# Editing a minibinder against a Fic protein

The target was the filamentation induced by cAMP (Fic) protein of Hydrogenophaga taeniospiralis, possibly a single domain of it.

Target sequence: MQPDPPGAIIFSDELKKAYPSEDVKDLIRSGSLRKLARGAFTTERHKPLDVVVLENWWRLAERWFPGGLVVRRSAVPGIIEREKVVYLTFGRMNGTTLIHGFRFTVSPGRPPVKGMKNMLNDHRLGKLFVSSRARAMLENLEFDIDHPESILGYGWVEDELRRLYRHQGNAGLVALCMDAGALASHFGMEKSRDELALCVERVLAASGNGRASLPRPPARRGTVT

Starting binder sequence: MSEILEDFDKYEKDYLKYMKEYLKSSAKLGYSKEEVDEIEKLAKDHLKSKKKEVEEEVEELKK

Folding the sequences together gives this model.
Amino acid sequence: MQPDPPGAIIFSDELKKAYPSEDVKDLIRSGSLRKLARGAFTTERHKPLDVVVLENWWRLAERWFPGGLVVRRSAVPGIIEREKVVYLTFGRMNGTTLIHGFRFTVSPGRPPVKGMKNMLNDHRLGKLFVSSRARAMLENLEFDIDHPESILGYGWVEDELRRLYRHQGNAGLVALCMDAGALASHFGMEKSRDELALCVERVLAASGNGRASLPRPPARRGTVT
Amino acid sequence: MSEILEDFDKYEKDYLKYMKEYLKSSAKLGYSKEEVDEIEKLAKDHLKSKKKEVEEEVEELKK
């Protein structure tokens, strides 16, 4: 008999390559393999399945949505694990799947920024991508009619800007505005860019230093119908 | 590798375009010349730092 399957997650096609069908049945019967979802199993013998999914959600997502982008509130570190939900964009898919108390919500959306595996904007997570900080700021200010709960809105954005200002001052806020402005031009997110500029303005005004707010850039994209 | 540099070139073009618009808007809203120059310096320094990171990543991949 081969040793235990590698990793905490193993898929049906990997099992078929590694074991005869009778051995797979024996592994399931003995509890050495436990089903998580259609075509997906765990080698964890005793850990609760909801915990296994929570610890390994990205392995499932990268299998089902390879090249997908983790977006909006889900791009914020720690939120997925706390809320037990991930929002992704992938091709033209639209749907929600609940697996052992963990929700995967997939929708159509803008692609990951090309070349991001090497530094430029969006982060890598295996075969998935995760929205960069600047991109996530824009996304969390863009109302989503199908999933309005998927965005964090002004409160979170302004809290993050206050943290950035405390750490990096004007240099940090200018850098974020410039990066977000470039992304917004690329994706046609000028409304969110302008809302972000307003958030920055409010953070600076609340500082009490009397310095004028950062100006709003012109919003001239796509105004003709 | 050349794809990384091409992607950065597109980003840099959009960045510089927006920076120009931002500086014009700042001046129109009554920021002093000194304040507009400071914003420009901060924006250019950030882009330069990001370009250096991209160039270092490309050099590392060549090893």

Binding was never measured, and every structure and effect described here came from computational prediction.

## The binder's loop and the helices around it

The first candidate, Y15M/Y31W/A43W, was predicted to diminish binding sharply relative to the starting design. In that design, binder Y15 and A43, on the first and second helices, both rested against target M178, while Y31 in the connecting loop lay on target L214. The edited binder could not be placed reliably. Tryptophan may have been too bulky for alanine's place, but the edits were not separated, and the starting design remained the running best.

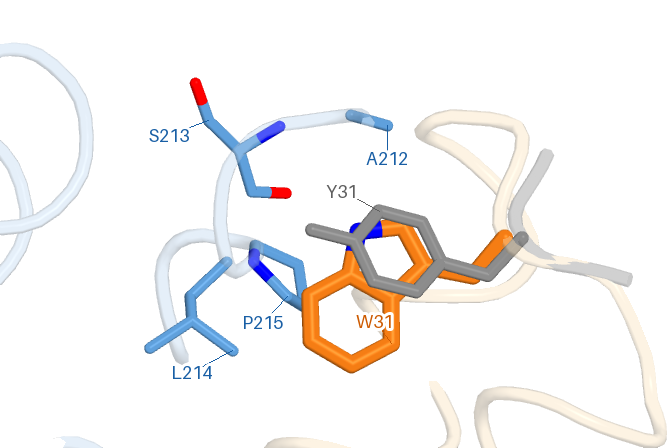
Y31W near target L214 and P215, overlaid on the earlier pose, with the old side chain gray, the new one orange and target residues blue. The close-ups each come from a single predicted structure, whose polar contacts are dashed; some don't hold up in repeat predictions, and the text doesn't count them.

L29K was predicted to boost binding greatly and became the running best. The leucine, late in the first helix, had only grazed target R216, whereas the lysine formed a salt bridge with target E201. The binder also shifted, bringing its D7 against target G115 and its Y18 against target C177, while its K50 lost a salt bridge to target D179. The benefit may therefore have come from the new seating as much as from the charge pair.

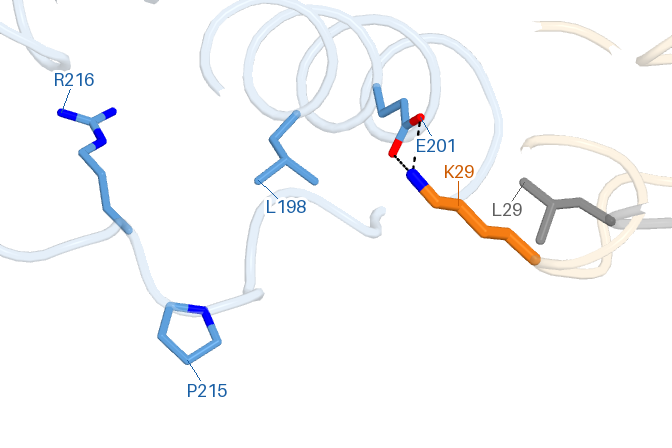
L29K with target L198, E201, P215 and R216.

D7S/E57Q scored about level with the running best and was not kept. Near the binder's N-terminus, S7 stayed against target M116 and added a hydrogen bond to the backbone of target G115. On the second helix, Q57 still touched target K117 but lost the glutamate's salt bridge to it and its hydrogen bond to target N118. A gain and a loss may have cancelled, or neither mattered much.

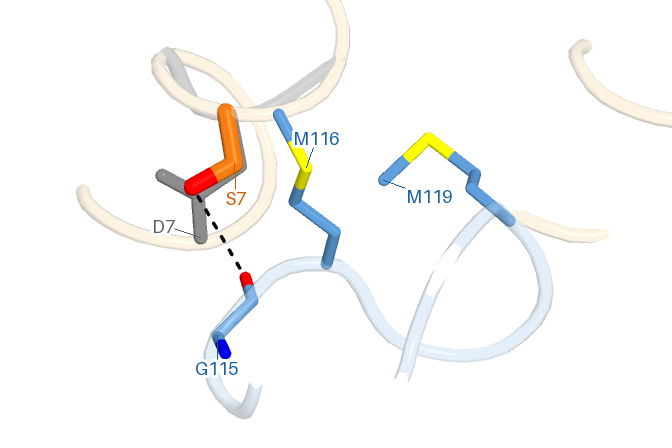
D7S beside target G115, M116 and M119, with the old binder overlaid on the new pose.

D7N/Y31W was expected to enhance affinity, and both edits were carried forward. Like serine, N7 hydrogen-bonded to the backbone of target G115. In the loop, tyrosine had by then only brushed target E201 and R211, but the broader tryptophan ring lay against target E201, L204 and L214. Either edit could have supplied the gain. The result also suggested that Y31W alone had not caused the first candidate's setback, although the surrounding design had changed.

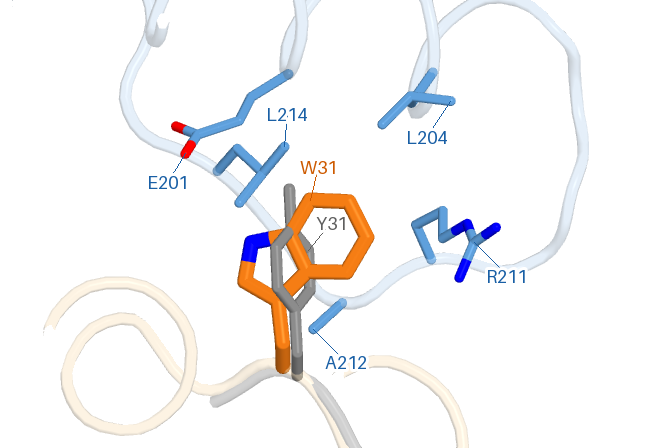
Y31W among target E201, L204, R211, A212 and L214.

## Side chains along the two helices

Y11L/E35W/L42F scored far below the running best and was dropped. Binder Y11 had nestled among target M119, L120 and A182 and hydrogen-bonded to target D179, which a leucine side chain cannot do. On the second helix, E35 had scarcely reached target R211, and L42 had covered target N170, A171 and V174. With no dependable model of the new complex, the lost hydroxyl could not be distinguished from the added bulk as a cause.

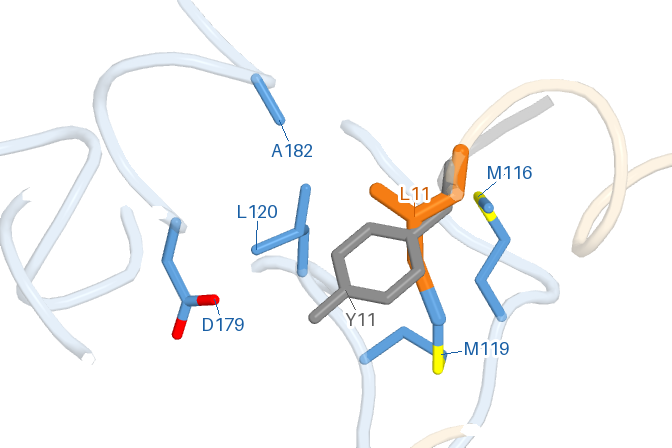
Y11L with target M116, M119, L120, D179 and A182.

Y15V/S25F/E53I was expected to be a stronger binder and took over as the running best. On the first helix, V15 kept the contact with target M178, and F25 reached target A197, L198 and E201, where serine had made no lasting contact. On the second, I53 settled against target N118, which glutamate had hardly touched. Burying more nonpolar surface plausibly helped, though no edit was isolated. Meanwhile, binder W31 gained a hydrogen bond to target E201, and binder K29 lost its salt bridge there.

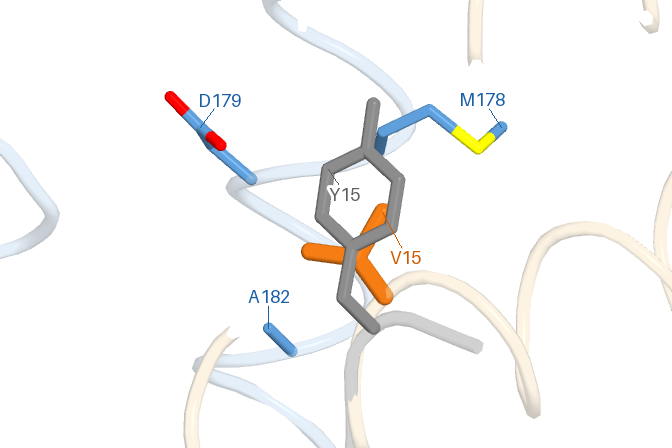
Y15V beside target M178, D179 and A182.

W31K/H46V was predicted to diminish binding and was set aside. In the loop, K31 formed a salt bridge with target E201 but gave up the tryptophan's spread across target L204, A205 and R211. Midway along the second helix, V46 touched target A175 and M178 but could not replace the histidine's hydrogen bond to target D179. The new charge pair apparently did not make up for these combined losses.

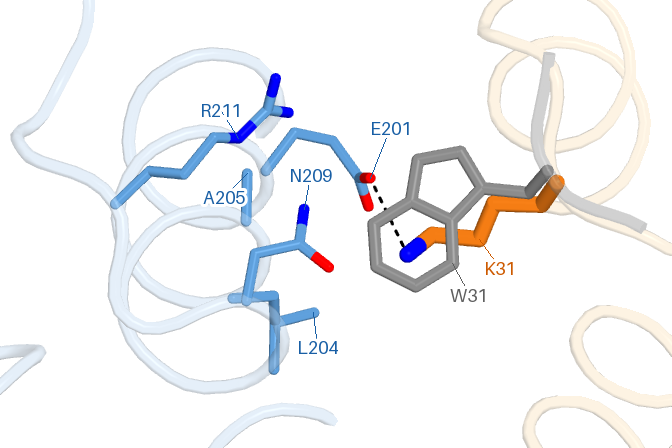
W31K with target E201, L204, A205, N209 and R211.

K29W/I39Y was expected to be a much weaker binder and was not adopted. Binder K29 had leaned on target E201, and I39, on the second helix, on target V174. Both replacements introduced large, rigid rings that might have crowded the interface, but the prediction gave no trustworthy arrangement in which to check this.

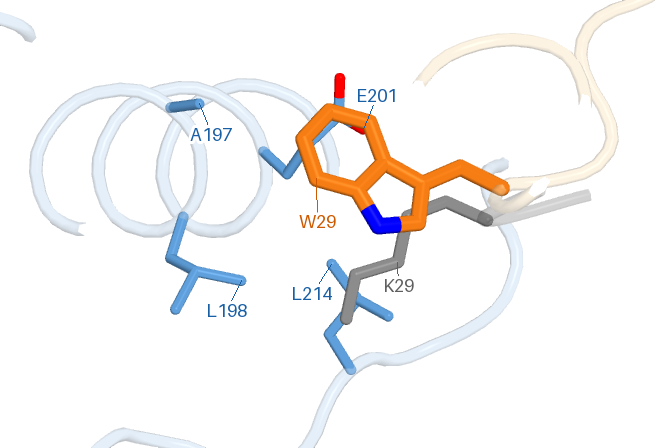
K29W near target A197, L198, E201 and L214.

With Y22H/F25W, affinity was expected to fall steeply, so the running best stood. Binder Y22 had lain across target C177, M178 and A197, whereas the smaller, more polar histidine found no stable partner. One turn along the first helix, W25 retained target E201 but lost target A197 and L198. The binder moved as well, suggesting that this mostly nonpolar patch depended on the fit of one or both original rings.

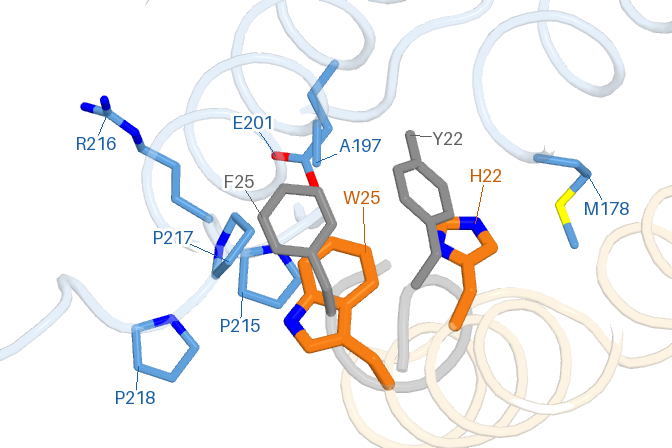
Y22H and F25W with target M178, A197, E201 and P215 through P218.

## Around target N118, M119 and D179

F8M/E21F/K50R scored far below the running best and was discarded. On the first helix, F8 had contacted target M119 and E21 had formed a salt bridge with target R193; neither replacement engaged the target consistently. On the second helix, R50 paired with target D179 in place of the lysine's hydrogen bond to the backbone of target N118. The binder shifted, and again a new salt bridge did not appear to offset the losses.

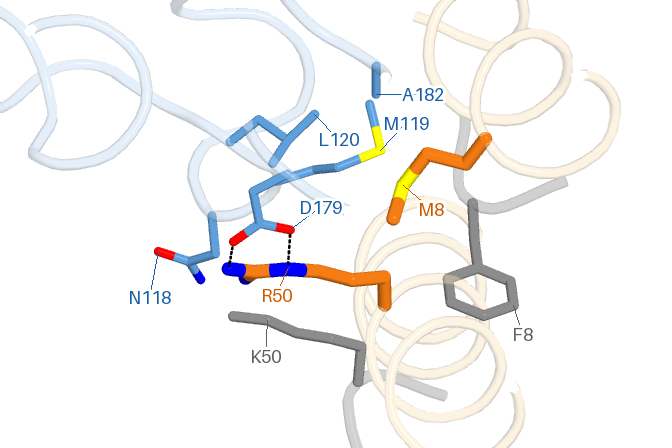
F8M and K50R with target N118, M119, L120, D179 and A182.

K50I, made alone, was expected to reduce affinity and was not retained. The isoleucine rested on target M119, but it lost the lysine's contact with target N118 and had no side-chain donor for that residue's backbone. Farther away, binder F25 slipped off target A197, although binder Y22 and S26 gained hydrogen bonds to target E201. The lysine's reach and polar tip probably suited this target loop better than a short, branched hydrocarbon.

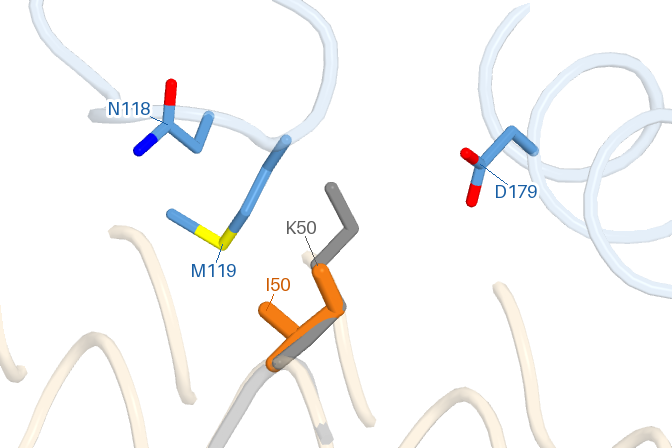
K50I beside target N118, M119 and D179.

## The target's helical face and E201

L42A left predicted binding essentially unchanged, and the running best kept its leucine. The alanine no longer reached target N170 but still touched target A171 and V174. The rest of the leucine side chain therefore seemed to contribute little at this point on the second helix.

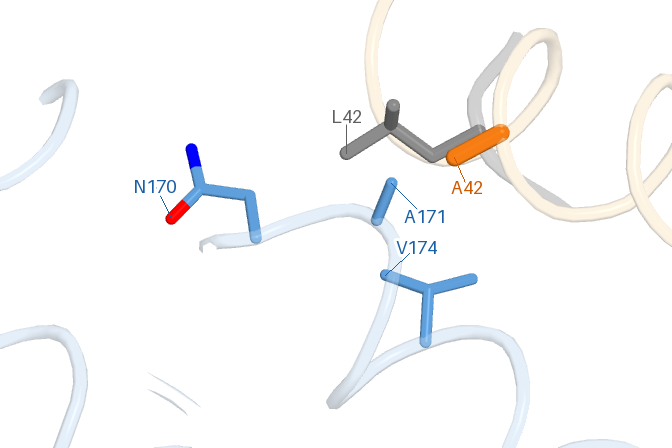
L42A with target N170, A171 and V174.

Y18Q/K50L was predicted to diminish binding severely and was abandoned, with no credible placement of the binder. Binder Y18, in the middle of the first helix, had spanned target C177, M178, G181 and R193, a surface well suited to a flat ring. Leucine at binder position 50, like isoleucine, could not hydrogen-bond to the backbone of target N118. Since K50I had cost less, losing the tyrosine probably added to the damage, though Y18Q was never tried alone.

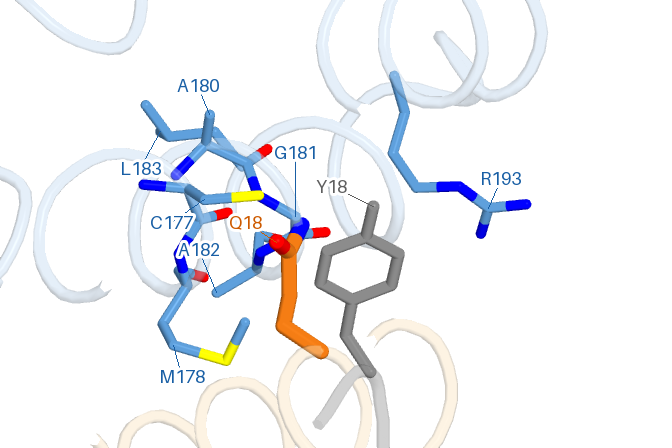
Y18Q near target C177, M178, G181 and R193, overlaid on the earlier pose.

K29R scored about the same as the running best and was not taken up. The arginine leaned on target E201 as the lysine had, and also restored the salt bridge. That pairing brought no evident benefit, perhaps because binder F25 and W31 already engaged the same glutamate.

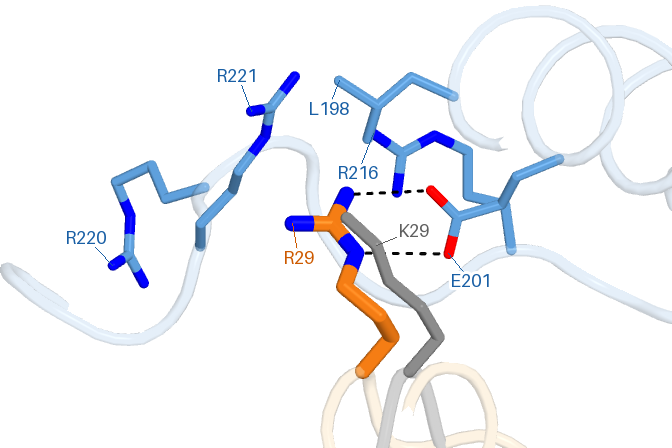
K29R with target L198, E201, R216, R220 and R221.

E21M/L42H/E57Q was expected to reduce affinity drastically and was passed over. The edits removed the charges that had paired binder E21 with target R193 and binder E57 with target K117, and put a polar ring where binder L42 had met target A171 and V174. No reliable complex emerged. E57Q had been tolerated alongside D7S, so suspicion fell more on the other two edits, without singling out either.

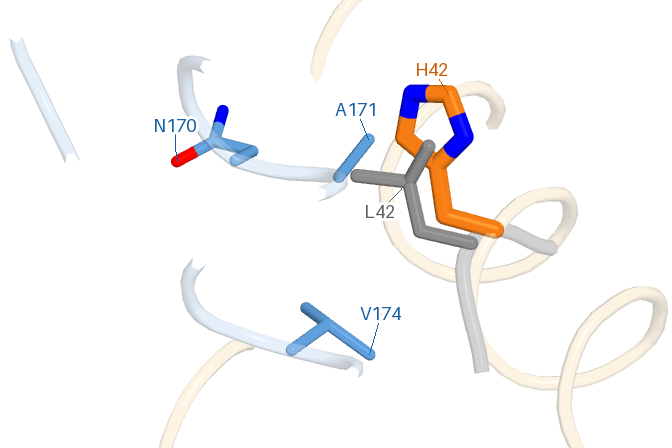
L42H beside target N170, A171 and V174.

A43L by itself was predicted to diminish binding greatly, so the alanine stayed. Its methyl group had sat against target M178, and with leucine there the binder had no convincing docked position. The likeliest explanation was lack of room between the second helix and the target, which would also fit the result for the earlier candidate containing A43W.

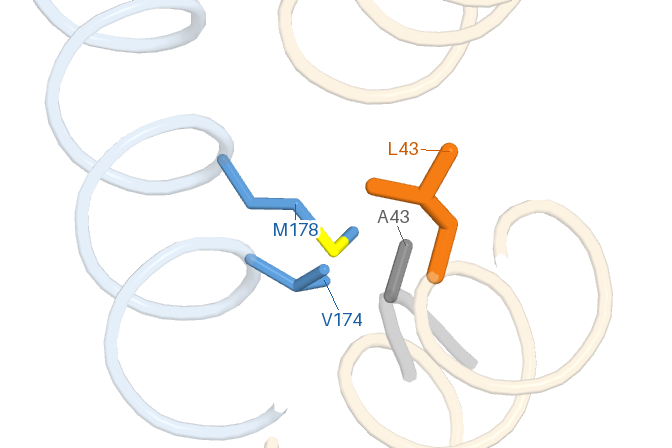
A43L next to target V174 and M178.

K29L, a return to the starting residue, was expected to leave affinity much as it was, and the lysine was kept. The leucine touched target E201 and L214, while binder Y22 and S26 gained hydrogen bonds to target E201. The large advantage of L29K had thus depended on context. Once F25 and W31 were present in the binder, they may have secured this end without a positive charge at position 29.

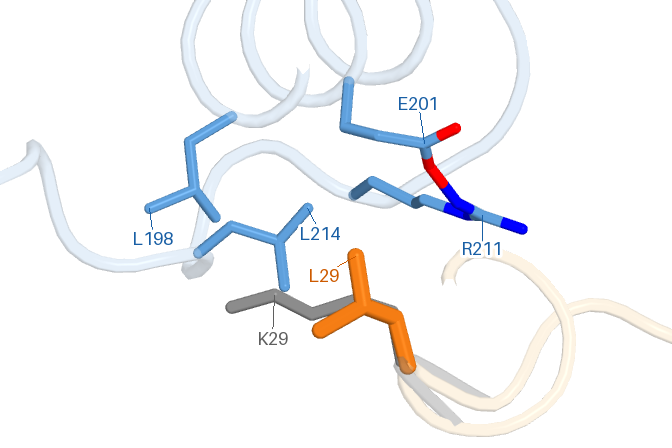
K29L with target L198, E201, R211 and L214.

Y22E/E35Y scored far below the running best and was not carried forward. Binder E35 had only skimmed target R211 and A212, whereas Y22 had covered target C177, M178 and A197. The new complex was too uncertain to interpret. Still, a carboxylate would be poorly suited to that nonpolar patch near target E201, and the result echoed the earlier loss of this tyrosine, also made alongside another edit.

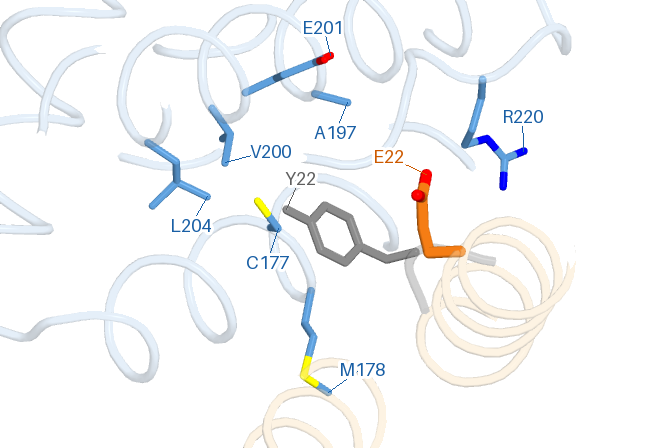
Y22E with target C177, M178, A197, V200, E201 and L204.

## The interface as a whole

The best design overall was the one produced by Y15V/S25F/E53I, which also carried L29K and D7N/Y31W. It was expected to be a much stronger binder than the starting design, and its interface was modelled with confidence.

Final binder sequence: MSEILENFDKYEKDVLKYMKEYLKFSAKKGWSKEEVDEIEKLAKDHLKSKKKIVEEEVEELKK

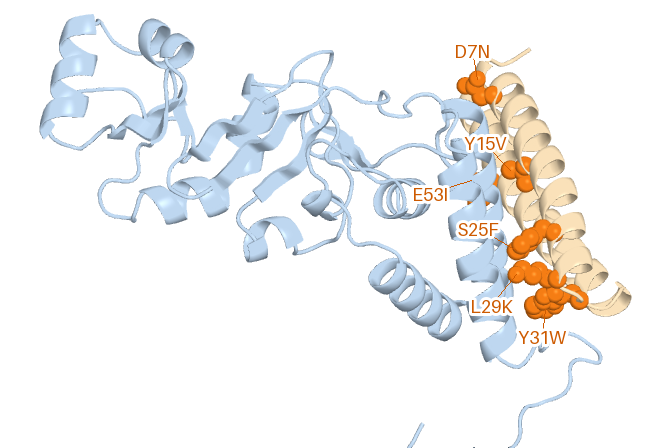
The final complex, with the target pale blue, the binder pale orange and side chains that differ from the start shown as orange spheres.

The predictions favored a nonpolar core around target M178, built from binder V15, Y18, M19, Y22 and a small A43. Aromatic binder residues extended it, with F8 and Y11 toward target M119, and F25 and W31 along target A197 to A205. Polar binder partners surrounded it: N7 and K50 for the backbone of target G115 and N118, Y11 and H46 for target D179, and E21 for target R193. Most of these preferences were inferred from grouped edits.

Binder position 29 ultimately accepted lysine, arginine or leucine, and position 42 tolerated alanine. The clearest things to avoid, each shown by a single edit, were added bulk at position 43 and a hydrophobic replacement for K50. More tentatively, the predictions favored keeping the tyrosines at 11, 18 and 22, and not trading well-fitted rings for new salt bridges.